Scientist: The target is an exonuclease domain-containing protein from Vibrio, with this sequence: MKFWYIDVEISGTRAFDEVIEVAIIEVTSDNSNCNWIFDSLIAGVDSITPSQESLTGISMNDLSQQGLPSIDLVVQHLLSIPKDTILVSYSLQFDLDFICHTAELYGNEKLTGKGFQGICLLNEVKALTGKHVSLDDALGIVRMNHRASVDAKLHFELHKRIRRRKRTNSSLFIANRTPSILI

The starting nanobody, numbered sequentially along its chain, is: QVQLVESGGGVVQPGRSLRLSCAASGSTISNYLMGWYRQAPGKQRELVASISKNSDYINYADSVKGRFTISRDNSKNTMYLQMNSLKPEDTAVYYCYALRQPDFDVPPSGRRNYWGQGTQVTVSS

Predicted starting complex, target first:
């Protein structure tokens, strides 16, 4: 059994905003083998909101210089997720919704309606503590900039703490993206 | 810094095969996801295929699945695209692409991605 720890950064929350960075880490369930699956900027969006640029440190110049032409490579990796692999993020449905939305802006609907075995760490933390907290608060850390590669590693660290505390497998759910329900 | 050079493009009849090569220099491809993109006239650059650094994740666009095969030989610092059953719709400039996949504990630094200059593939009757 393997885990894919995923995170995204976005240009904003406007209707035309997009995913601008994706990171995915593969880890075996015994934590012994860790590999990058994906770590890249995604070009295409016309602007990044000032709040998101401040949060991430990602500029339009970074996207133009180093961004992939589209999110299609990310979509293909997710479509090819191995059957024994569980997708993990702090707010997993948000990440999947934004990836799917970004792909759909350019006519790629291949993720629409696809189900994933997934773990939402926010829900796991709420179940254990009774509180809704940020990723940083759940880990007890302070930091200024948020990048997808750093956050994906933090998802892995938090999941390790949760698994030790529960002494059992994390809760599973099927994460889906439907085009109209999230409006 | 990685430099990528494509070869093996040309003009062929429909139904024939071509094999593209992407030779890398300046760094080993062992730390890179490698891939092929293509751009037809008047169209945007589109993903064709990708292969992870360990060849354990291989992806194809639907339009080429079953006809094209991506492979890599890290000892020769080269990636390949075997293109069988070529169609007029496959006519494009094919670009080699490399995306950094460092070891897990290595902090990311420098440029994440690199592109080749492209090689023309023309499928015409």

Colleague: Every structure and binding outcome here is computed, and nothing is measured.

Scientist: What happens when the binder takes N59Y and F104I?

Colleague: The pair is predicted to weaken binding greatly. In CDR2, Tyr59 still touches the target's Gln76 but loses asparagine's hydrogen bond to Ser80. In CDR3, Ile104 stays against the target's Ile25, Cys34 and Lys153 but trades Phe156 for Trp36. Either substitution could be responsible.

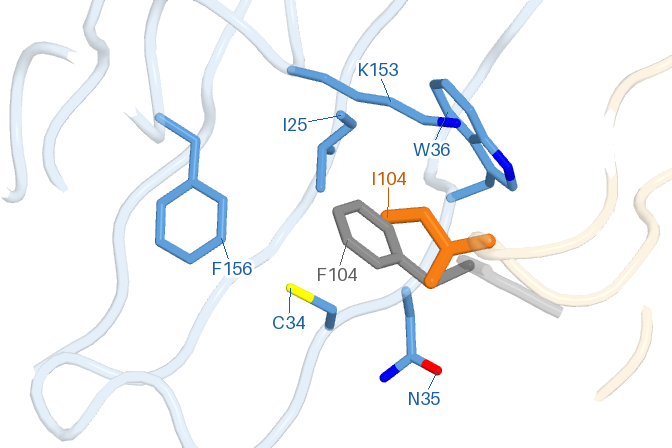
F104I near the target's Ile25, Cys34 and Phe156, with the old side chain gray, the new one orange and target residues blue. Throughout, dashed lines are the polar contacts of just the one model drawn; the text goes by what most predictions agree on, which may be fewer bonds.

Scientist: And D56E with R112K?

Colleague: This mutant comes out ahead in the prediction, and both substitutions carry forward. The longer Glu56 in CDR2 gains a salt bridge to the target's Lys2, though it remains near the like-charged Glu26. Lys112 in CDR3 keeps arginine's salt bridge to the target's Asp39 but loses a backbone hydrogen bond to Gln66 and sits near the positive Arg147.

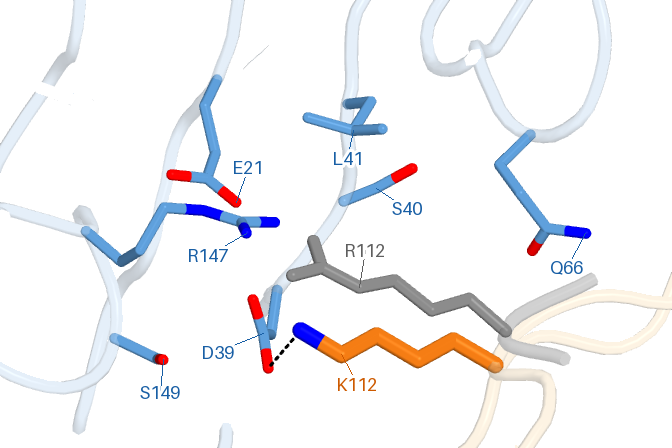
R112K with the target's Glu21, Asp39, Gln66 and Arg147.

Scientist: What about reversing the charge with E56K?

Colleague: That is predicted to boost binding, so Lys56 stays. It forms a salt bridge with the target's Glu26 and now has Lys2 as its like-charged neighbor. Pairing with Glu26 apparently matters more.

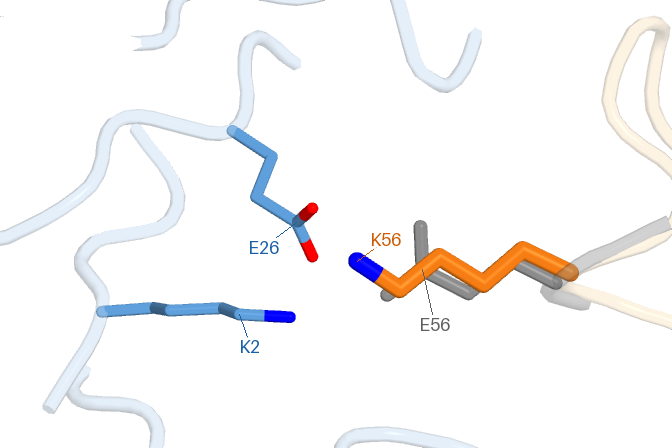
E56K with the target's Lys2 and Glu26.

Scientist: Does F104Y change anything?

Colleague: Predicted binding is about level, and Phe104 remains. Both rings rest against the target's Ile25, Cys34, Lys153 and Phe156, with the same backbone hydrogen bond to Lys153. The hydroxyl seems to add nothing.

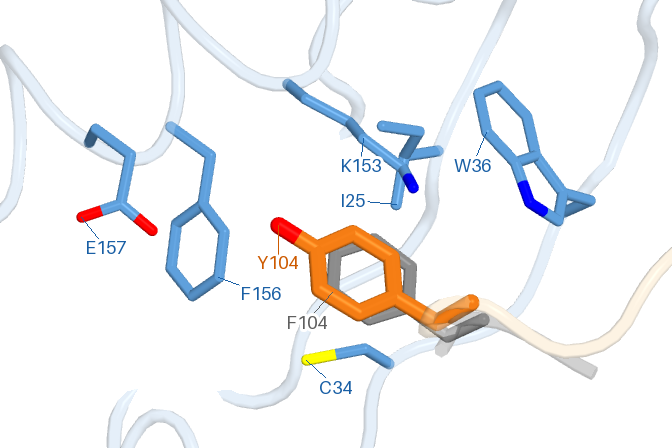
F104Y among the target's Ile25, Cys34, Lys153 and Phe156.

Scientist: How do R100Y and V106T fare together?

Colleague: They are predicted to diminish binding. Neither original CDR3 residue has a lasting target contact, and afterward Tyr100 only grazes the target's Asp39. However, the binder's Lys112 loses its salt bridge to Asp39, so the loop may have shifted.

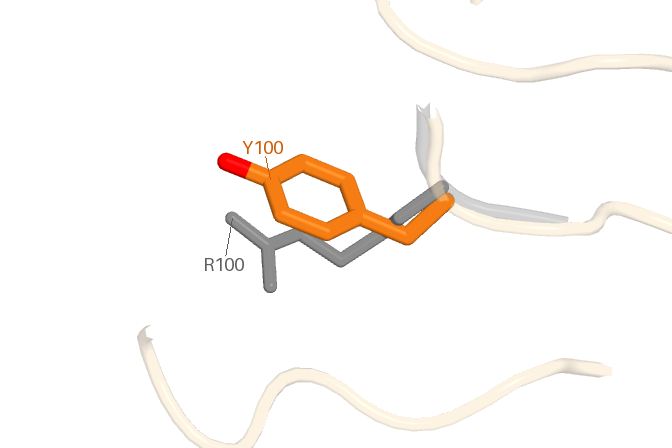
R100Y, with no target residue near enough to draw.

Scientist: What does N59I do?

Colleague: It is predicted to strengthen binding and joins the best design so far. Isoleucine gives up the hydrogen bond to the target's Ser80 but lies against His77 as well as Gln76. Nonpolar contact along this helix seems worth more than that bond.

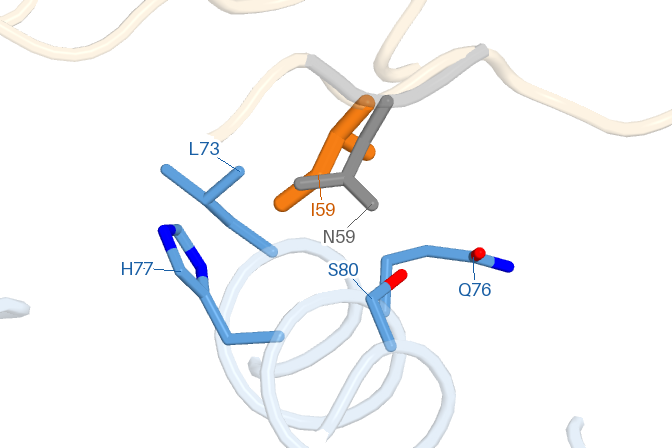
N59I beside the target's Gln76, His77 and Ser80.

Scientist: And a smaller residue there, I59S?

Colleague: Serine comes out behind in the prediction. It retains the target's Gln76 but loses His77, probably covering too little of the helix.

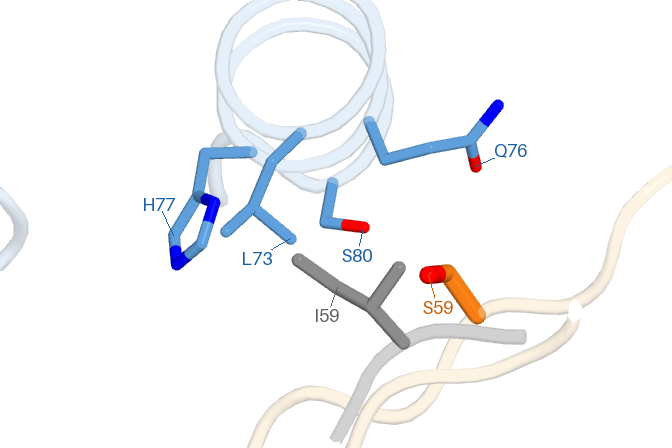
I59S beside the target's Gln76, His77 and Ser80.

Scientist: What about I59N combined with K112G?

Colleague: That mutant is predicted to diminish binding sharply. Asn59 again trades the target's His77 for the Ser80 bond. Gly112 loses the salt bridges that lysine makes in this model to the target's Glu21 and Asp39, although the binder's Arg111 picks up Glu21. Both substitutions plausibly contribute.

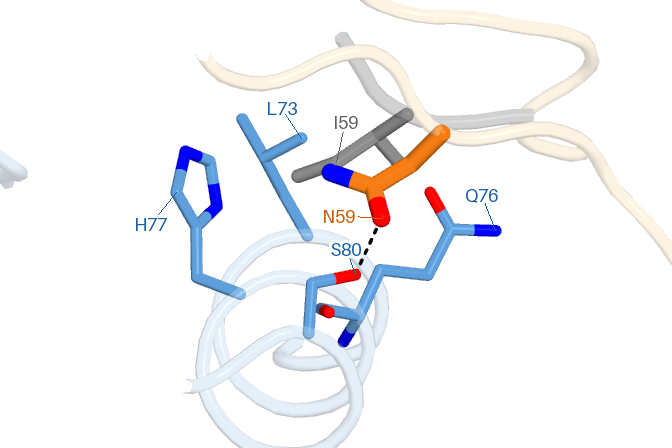
I59N beside the target's Gln76, His77 and Ser80.

Scientist: How does D103L in CDR3 turn out?

Colleague: It falls far behind in the prediction. Aspartate and leucine both just brush the target's Trp36, so the contacts don't explain the drop.

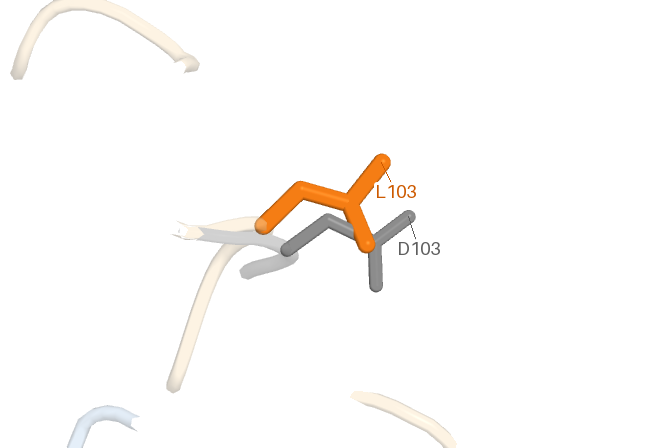
D103L, with no target residue near enough to draw.

Scientist: And N113R, further along that loop?

Colleague: Arginine is predicted to weaken binding substantially. Asn113 nestles against the target's Gln66 and hydrogen-bonds to its backbone. Arg113 does the same and adds backbone bonds to Gln65 and Gly67, so the contacts alone would suggest the opposite result. Its bulk or charge may suit this loop poorly.

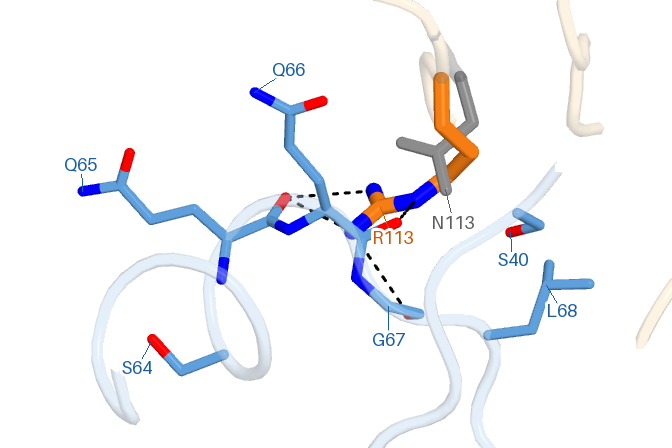
N113R with the target's Gln65, Gln66 and Gly67.

Scientist: What comes of L99S?

Colleague: It is predicted to diminish binding severely. Leu99 in CDR3 lies against the target's Phe38 and Ser40, whereas serine only skims Asp39. The binder's Asn113 gains a hydrogen bond to Ser40, which apparently cannot replace the lost hydrophobic contact.

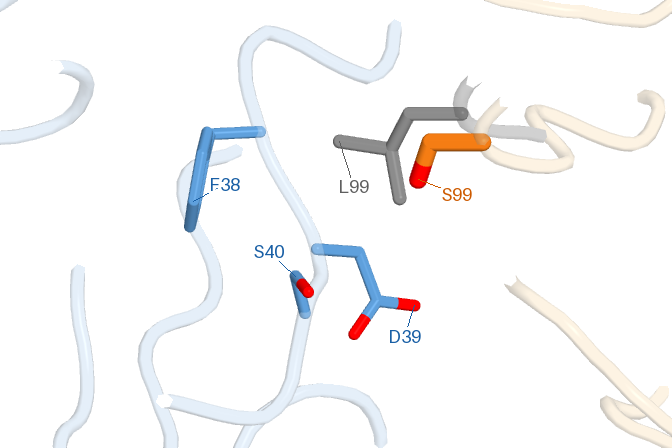
L99S near the target's Phe38, Asp39 and Ser40.

Scientist: What about I59H?

Colleague: Histidine comes out behind in the prediction. It keeps the target's Gln76 and His77 and hydrogen-bonds to Ser80, but the binder's Tyr57 loses some contact with Glu26. Reaching His77 is evidently not enough, and isoleucine's nonpolar shape may fit better.

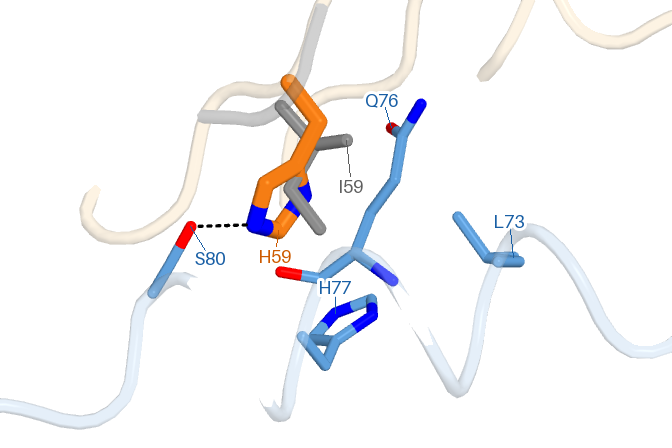
I59H beside the target's Gln76, His77 and Ser80.

Scientist: And Y97V, at the base of CDR3?

Colleague: This one is predicted to boost binding, and Val97 carries forward. Tyrosine touches the target's Leu68 and Leu73, while valine makes no lasting target contact. The binder's Leu99 switches from Phe38 and Ser40 to Leu68, so removing the ring may let the surfaces settle together better.

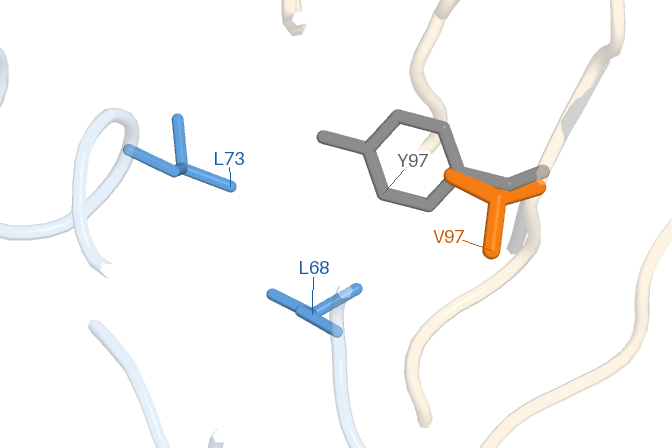
Y97V near the target's Leu68 and Leu73.

Scientist: How about Y57N with I59Y?

Colleague: Together they land far behind the best design so far in the prediction. Tyr57 in CDR2 contacts the target's Trp4, Glu26, Ile37 and Pro82 and hydrogen-bonds to Glu26. Asn57 keeps none of this, and the binder's Lys56 also loses its salt bridge. Tyr59 trades the target's Leu73 for Ser80. I suspect position 57 most, but the pair doesn't isolate it.

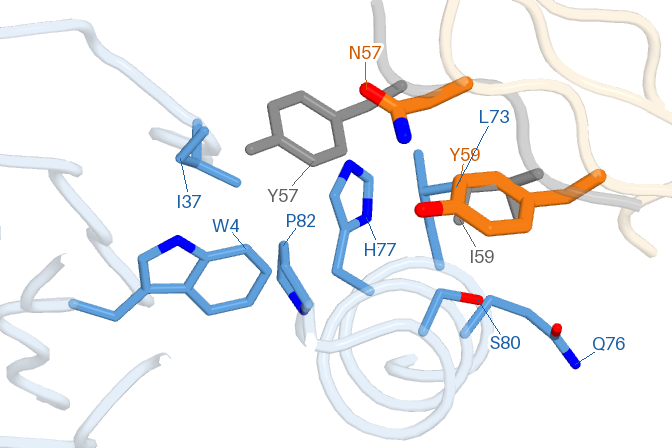
Y57N and I59Y with the target's Trp4, Ile37, Leu73, Gln76, His77 and Pro82.

Scientist: What if K112R restores the original arginine?

Colleague: Predicted binding hardly changes, so Lys112 stays. Both residues form a salt bridge with the target's Asp39. This hints that D56E supplied the earlier paired gain, though the surrounding design has since changed.

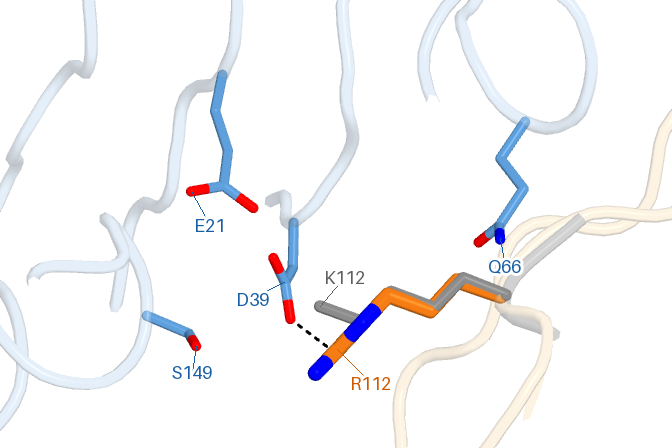
K112R with the target's Glu21, Asp39 and Gln66.

Scientist: And Y57F with F104Y?

Colleague: The mutant is predicted to weaken binding. Phe57 keeps the target's Trp4 and Pro82, but exchanges Ile37 and Glu26, hydrogen bond included, for His77 and Ser80. Tyr104 preserves phenylalanine's contacts and is neutral alone in the earlier mutant, so the missing hydroxyl at 57 is the likelier cause.

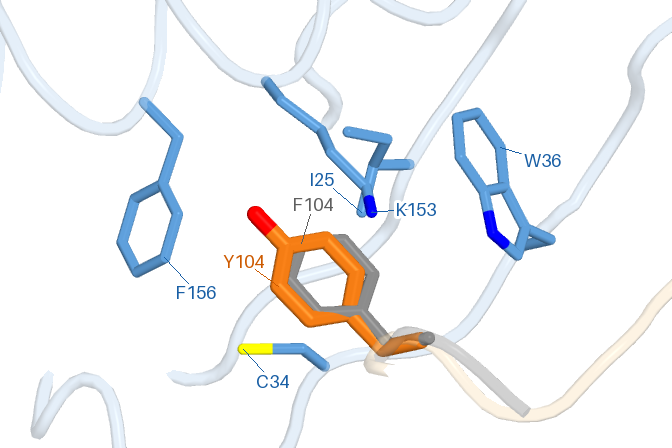
F104Y among the target's Ile25, Cys34, Lys153 and Phe156.

Scientist: Which design is best overall?

Colleague: The one carrying D56K, N59I, Y97V and R112K. It has a confidently modelled interface and is predicted to bind far more strongly than the start. Its sequence is: QVQLVESGGGVVQPGRSLRLSCAASGSTISNYLMGWYRQAPGKQRELVASISKNSKYIIYADSVKGRFTISRDNSKNTMYLQMNSLKPEDTAVYYCVALRQPDFDVPPSGRKNYWGQGTQVTVSS

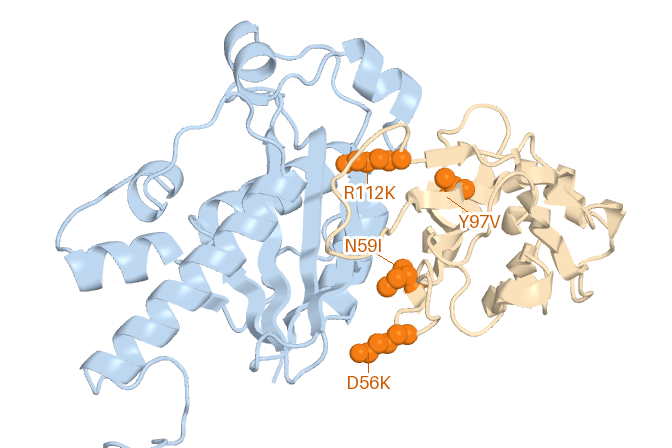
The final complex, with the target pale blue, the binder pale orange and side chains that differ from the start as orange spheres.

Scientist: So what does this target want from a binder?

Colleague: In CDR2, the predictions favor lysine at 56 and tyrosine at 57, both engaging the target's Glu26, with the ring against Trp4, Ile37 and Pro82. At 59 they favor isoleucine against the helix bearing Leu73, Gln76 and His77.

In CDR3, they favor valine over tyrosine at 97, hydrophobic leucine at 99 near the target's Leu68, and either phenylalanine or tyrosine at 104 against Ile25 and Phe156. Lysine or arginine at 112 pairs with the target's Asp39, and asparagine at 113 suits the Gln66 loop.

They disfavor an acid at 56, polar residues at 59, serine at 99, leucine in place of Asp103 and arginine at 113. Extra hydrogen bonds alone are a poor guide here, and a binder residue with little target contact can still matter.